Substitutions in a minibinder against UPF0102 protein ENN93_04495

The target was UPF0102 protein ENN93_04495 from Caldimicrobium sp.

Target sequence: MVNEKRSLKGRLGEDIAKKYLEKQGYKIISQNFRTKTGEIDLIAEKKGTLVFVEVKAGCLGKDDFPLEDKVDYLKRKRLIEASRLFCAKEKKLMDRIREFRYDVLIVDLEKRSVVRHYESAFFAED

Starting binder: GSRARRSYLLQIMTVAGVKDPARKRREARRVLESLDARERRDPSFPLSEANRERLERWAREARQ

The predicted pose of the binder on its target:
């Protein structure tokens, strides 16, 4: 369980999400950024907006349509903390960044495609 | 300029991660006060409207 995100399924989902973001005009800044307390699946940038991305991948069927309600509070806190560490480290990049966002991408591994893109998934007004 | 903007972005990220509603409201208000003071001294200081709106929303929502 500790190494689940290193699974073949997890990597495939992240690669699919990466290609999706590239097709949408994002520049991929980092993949699998890790800190002592958290990790970020993808970090992307478009027009001065820095986007921290959580990728949820699976075989979508009757059972599972991962919504924001399934991203537990501790996981969100850890992602935000990791994003702060990333930004503190990347001074040159941050010179051109004016906004930030946390997105969730839902990947269907059978279709090999992103089936949902939830922008700003972590903020209440979403 | 850019160092100050980065500092405020990091402060906003810190407020985003605060779990306790009352603390989140207090921290959001503190950042807004600092930002208002900064913008009075430097009208060219560029922080996006979206970031300010986010802080203002948190300053209200903590009152649930």

Every structure, gain, loss and neutral effect described here was computed, not measured.

L10P, I12D, P46E and R57I versus the starting design, the first reference: predicted to be far weaker. Binder Leu10 had rested against target Arg84 and Cys87, and Ile12 against target Phe100. The mutant could not be placed reliably, perhaps because proline disrupted the first helix or aspartate put charge against an aromatic ring.

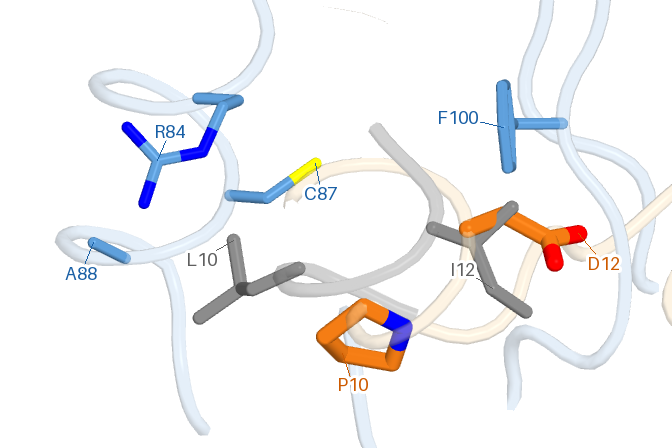
L10P and I12D overlaid on the earlier pose near target Arg84, Cys87 and Phe100, with old side chains gray, new ones orange and target residues blue. Throughout, dashed lines are the polar contacts of just the one model drawn; only those that persist from model to model count as bonds in the text.

With I12L and E61I, the binder was predicted to hold the target about as tightly as the reference. Leucine, similarly sized and nonpolar, kept the contact with target Phe100, and position 61 stayed off the interface. The binder's Leu10 lost its backbone hydrogen bond to target Arg84. Neither substitution was kept.

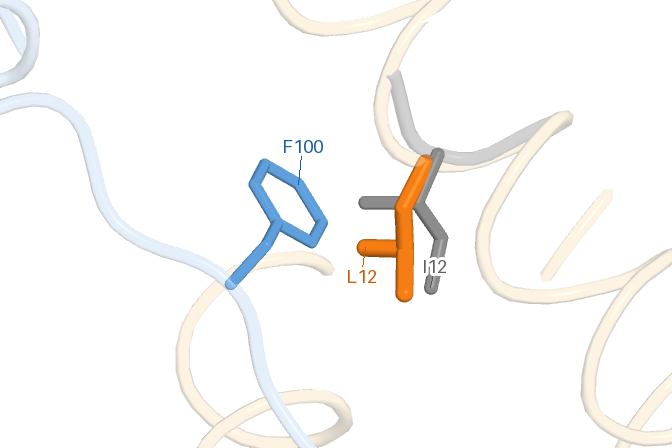
I12L beside target Phe100.

I12W and G17D made the binder, by prediction, far looser than the reference. No dependable binding mode emerged. Tryptophan may have been too bulky beside target Phe100, or aspartate unwelcome where the binder's Gly17 had grazed target Ile80.

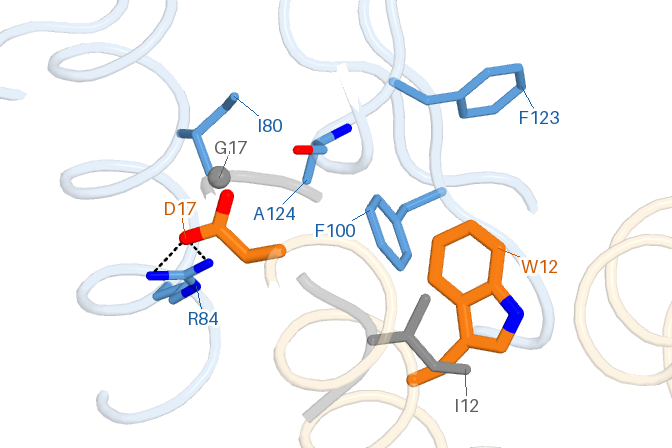
G17D and I12W with target Ile80, Arg84, Phe100 and Phe123.

With A16L and E61R in place, the modelled target was engaged better than by the reference. Binder Ala16 had reached only target Phe123, whereas leucine also met Ile80, Tyr102 and Phe122, and its backbone hydrogen-bonded to target Arg76. Binder Arg54 gained a salt bridge to target Glu99. Arg61 made no lasting contact, so filling this hydrophobic patch was the likelier cause, although it was not tested alone. This mutant became the reference.

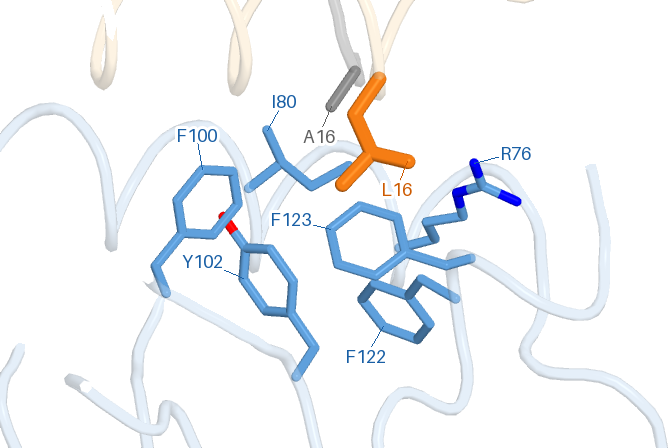
A16L among target Arg76, Ile80, Tyr102, Phe122 and Phe123.

I12M and M13E gave a predicted binder far poorer than the reference, with an uncertain position on the target. Binder Met13 had nestled among target Phe52, Arg84, Cys87 and Phe100. Burying a carboxylate in that largely nonpolar site was probably costly, though the change at position 12 may have contributed.

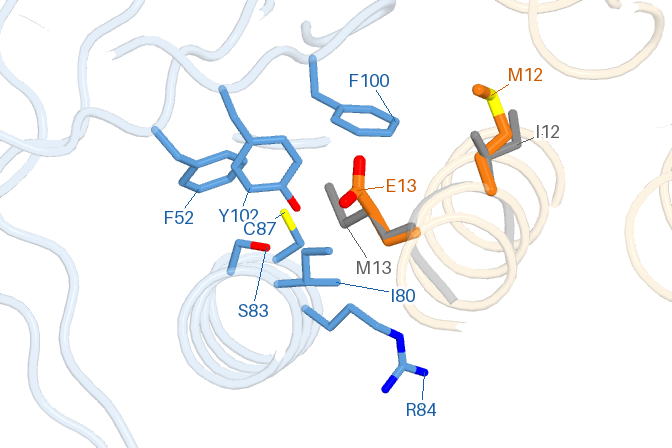
M13E and I12M overlaid on the earlier pose near target Phe52, Arg84, Cys87 and Phe100.

Relative to the reference, S2Y, R5V and S48K left the computed association about the same. Tyr2 gave up serine's hydrogen bond to target Asp95, and Val5 lost arginine's bonds to the backbone of target Asp95 and Ile97. Lys48 added a salt bridge to target Glu99 and a backbone hydrogen bond to Arg98. Gains and losses may have cancelled, and the reference stayed.

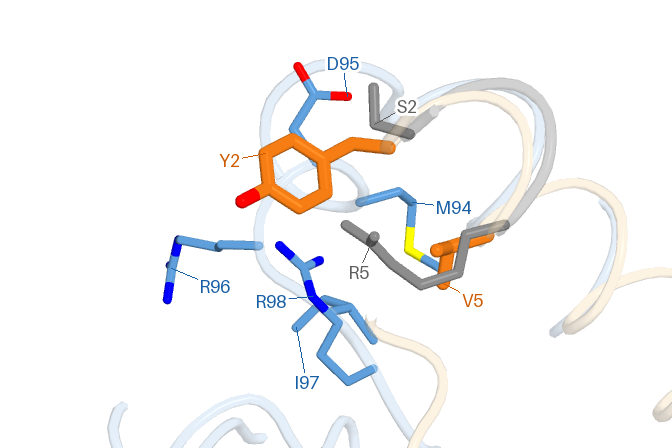
R5V and S2Y near target Asp95, Ile97 and Arg98.

R6Q, L9F, L10F and A62P versus the reference: predicted to be weaker. Both phenylalanines broadened their contacts, but Gln6 only brushed target Lys91 and Met94, against which arginine had lain. Backbone hydrogen bonds from binder positions 10 and 16 to target Arg84 and Arg76 disappeared. Pro62, away from the target, may have disturbed the last helix. No single cause could be assigned.

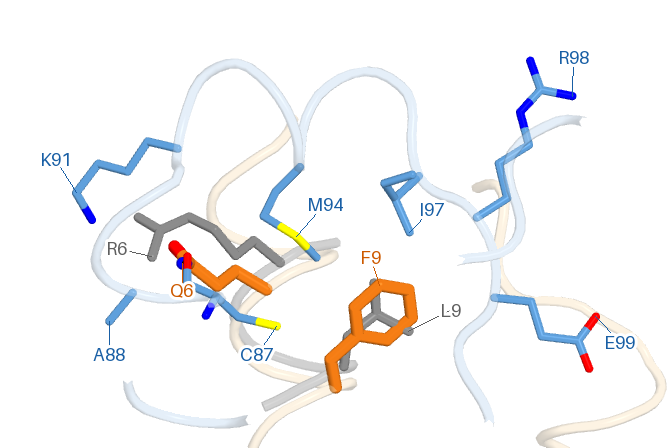
L9F and R6Q near target Lys91, Met94, Ile97 and Arg98.

With S2A, L9F, A50L and N51H, the binder was expected to hold the target more tightly. Phe9 extended leucine's contacts with target Ile97, Arg98 and Phe100 to Met94 and Glu99, suggesting room for a broad ring. His51 traded a hydrogen bond to the target's Arg98 backbone for one to that of Phe100, and Leu50 settled against target Glu99. These gains apparently outweighed losing the bond between binder Ser2 and target Asp95 and the salt bridge from binder Arg54. All four were carried forward.

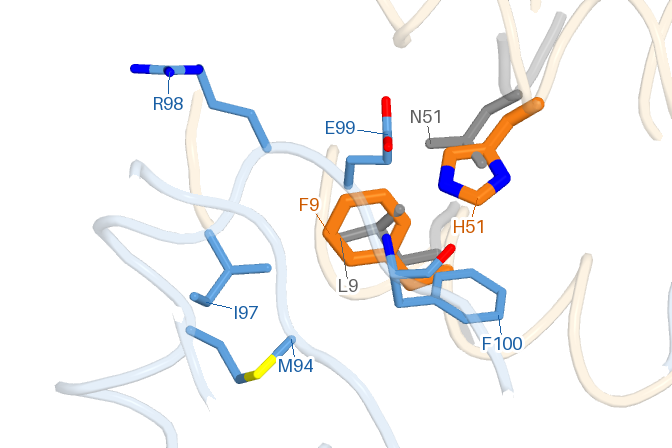
L9F and N51H along target Met94, Ile97, Arg98, Glu99 and Phe100.

R6N and K19P made the binder looser than the reference in the prediction. The shorter Asn6 still met target Met94 but no longer Lys91, while Pro19 preserved lysine's contact with target Tyr73. Binder Ser48 lost its hydrogen bond to target Glu99, although Lys24 gained a salt bridge to target Asp126. Lost reach at position 6 was a plausible cause, and the mutant was dropped.

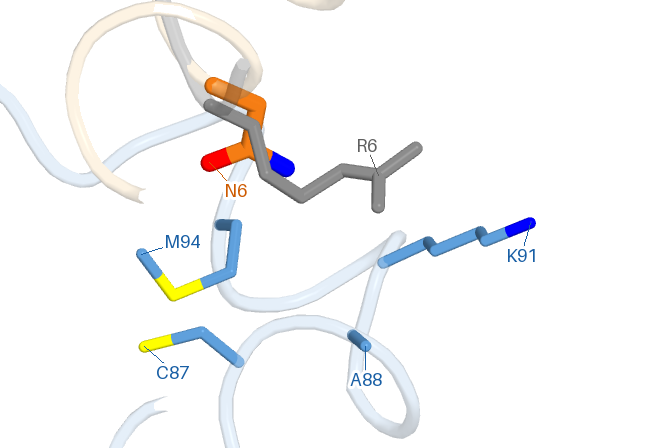
R6N near target Lys91 and Met94.

With R6K, F9N and R54Y in place, the modelled target was engaged worse than by the reference. Lys6 formed a salt bridge to target Asp95, and Tyr54 hydrogen-bonded to target Asp126. Asn9, however, retained only target Phe100 from the stretch phenylalanine had covered. Losing that nonpolar cover probably cost more than the polar bonds returned.

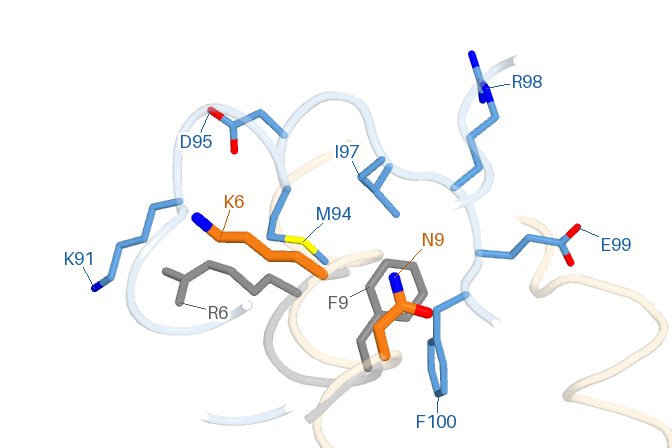
F9N and R6K near target Met94, Asp95, Ile97 and Phe100.

L10F, K19P and R54Y gave a predicted binder better than the reference. Leu10 had contacted only target Arg84, whereas phenylalanine also covered Cys87 and Ala88, and the backbone hydrogen bond to Arg84 returned. Tyr54 gave up a bond to target Ser120 and lay against Phe123 and Ala124, while Pro19 only skimmed target Tyr73. Wider aromatic contact may explain the gain, despite binder Met13 leaving target Phe52 and Cys87. Each substitution had appeared in a losing mutant, so context evidently mattered. This became the reference.

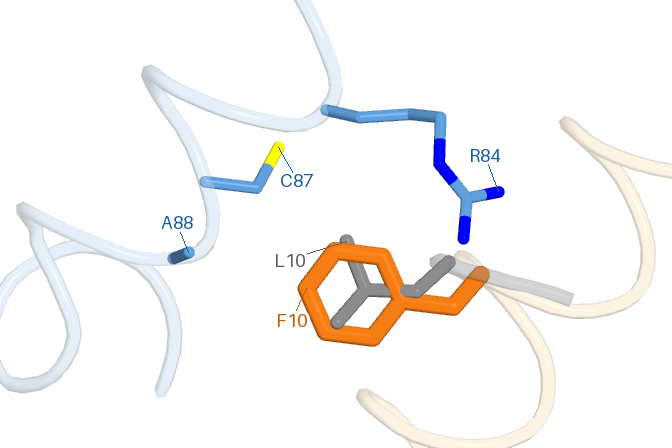
L10F against target Arg84, Cys87 and Ala88.

Relative to the reference, R6N, E53G and R60A weakened the computed association. Binder Arg6 by now had a salt bridge to target Asp95 and lay against Met94. Asparagine lost the bridge and most of that contact. Positions 53 and 60 had no persistent target contact, though glycine could have destabilized the third helix.

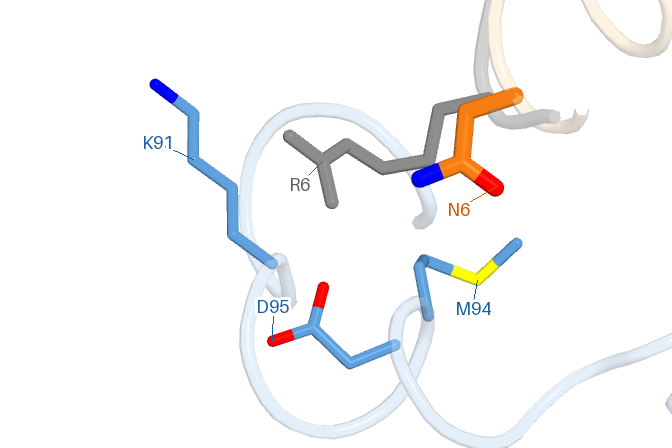
R6N near target Lys91, Met94 and Asp95.

R6A, P19D, P46R and R57M versus the reference: predicted to be far weaker, with no reliable placement. Alanine could not replace the binder's salt bridge to target Asp95, and Arg46 brought positive charge to where proline had touched target Arg98. Either could have contributed.

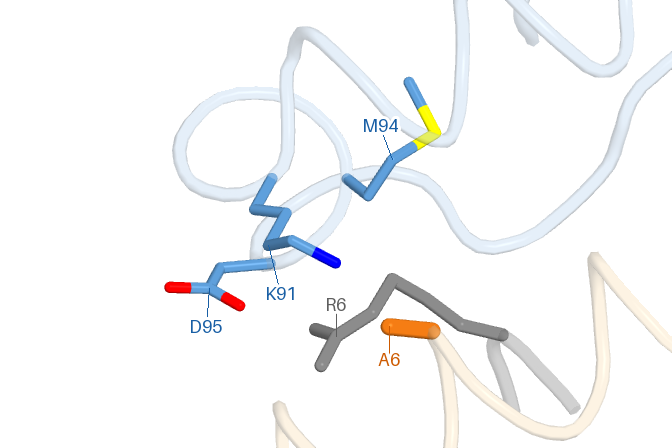
R6A near target Lys91, Met94 and Asp95.

With I12T, V18E and S48A, the binder was expected to hold the target far more loosely, and the modelled arrangement was uncertain. Threonine offered target Phe100 less nonpolar surface than isoleucine, and alanine lacked the hydroxyl with which binder Ser48 could bond to target Glu99. Binder Val18 had no regular target contact to lose.

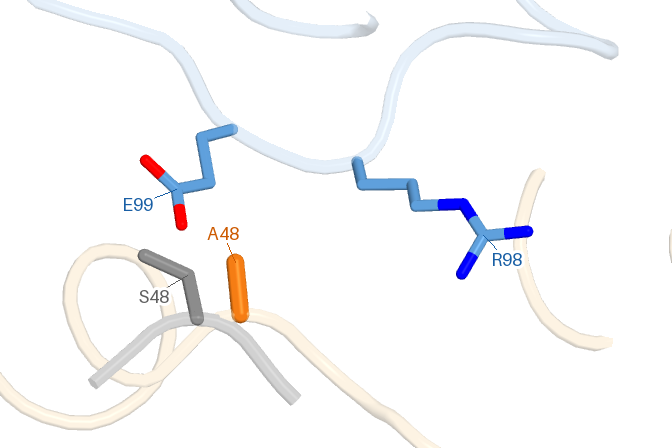
S48A near target Arg98 and Glu99.

M13V, P46T, Y54M and R57N made the binder, by prediction, far looser than the reference, with no trustworthy binding mode. Short, branched valine probably could not span target Ser83, Arg84 and Phe100 as Met13 had, and Met54 removed the ring beside target Phe123. The four effects could not be separated.

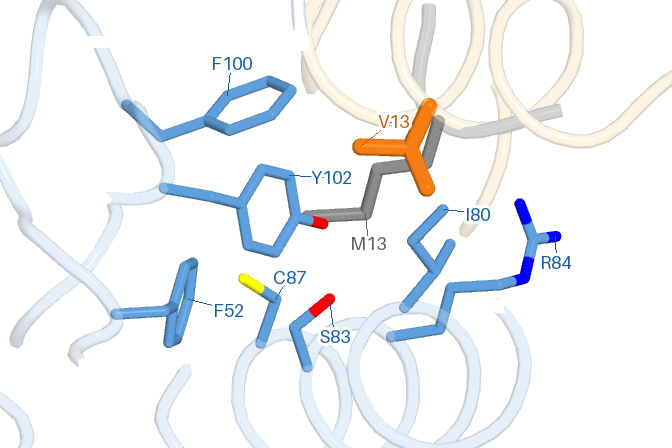
M13V overlaid on the earlier pose near target Ser83, Arg84 and Phe100.

With R3K, R6N and S48A in place, the target was predicted to be engaged far worse than by the reference, and the binder's placement was unresolved. Binder Arg3 had been off the interface, but the other two residues had bonded to target Asp95 and Glu99. Removing both polar anchors together may have been too much.

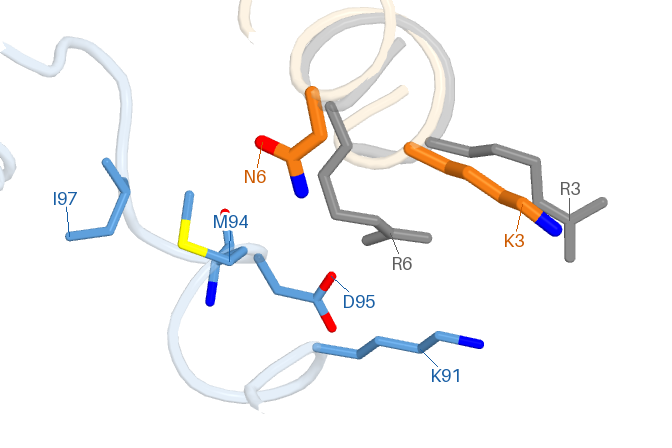
R6N and R3K overlaid on the earlier pose near target Lys91, Met94 and Asp95.

V18E and R38Q gave a predicted binder better than the reference, and both were kept. Neither position contacted the target consistently before or after, so direct contacts did not explain the gain. Elsewhere, binder Lys24 and Tyr54 gained a salt bridge and a hydrogen bond, respectively, to target Asp126, while binder Trp58 left target Phe123.

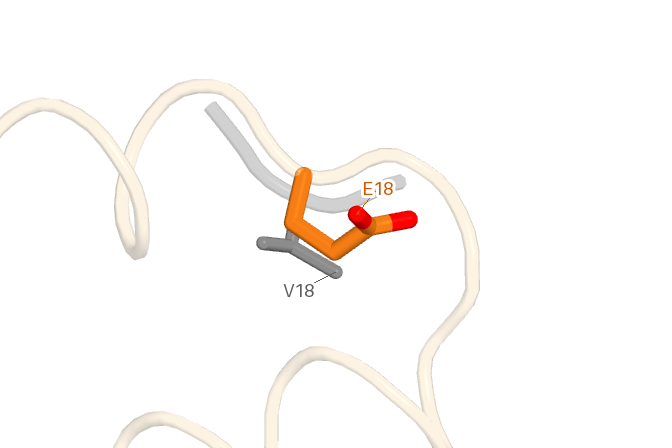
V18E, with no target residue close enough to be drawn.

That last mutant was the best overall, with a confidently modelled interface and far better predicted binding than the start. It carried S2A, L9F, L10F, A16L, V18E, K19P, R38Q, A50L, N51H, R54Y and E61R.

Final binder: GARARRSYFFQIMTVLGEPDPARKRREARRVLESLDAQERRDPSFPLSELHREYLERWARRARQ

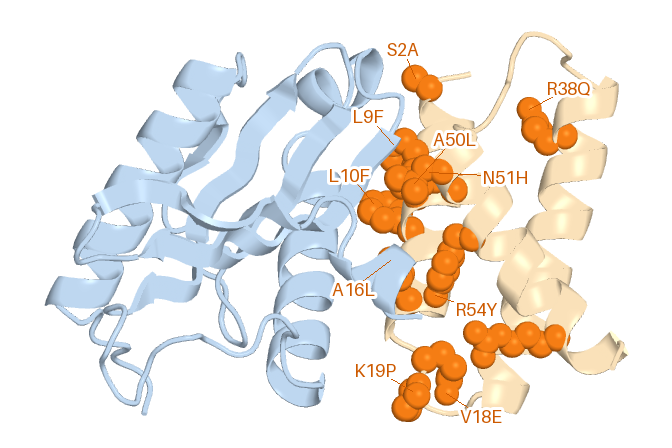
The final complex, with the target pale blue, the binder pale orange and side chains that differ from the start as orange spheres.

The predictions favored a hydrophobic face on the binder's first helix, centered on target Phe100. That meant phenylalanine at 9 over target Met94 and Ile97 through Phe100, phenylalanine at 10 against Arg84, Cys87 and Ala88, isoleucine or leucine at 12, methionine at 13, and leucine at 16 among the target's aromatic rings. On the third helix they favored Leu50, His51 and Tyr54 around target Phe123, with His51 bonding to the Phe100 backbone. Around this core, they favored binder Arg6 for target Asp95, a hydrogen-bond donor at 48 for Glu99, and Lys24 and Tyr54 for Asp126.

Predicted binding fell in mutants with polar residues at 9, 12 or 13, tryptophan or methionine at 12, valine at 13, proline at 10, aspartate at 17, alanine at 48, or any tested replacement of Arg6. These are the changes to avoid, though every substitution was tested alongside others and each preference remains an inference.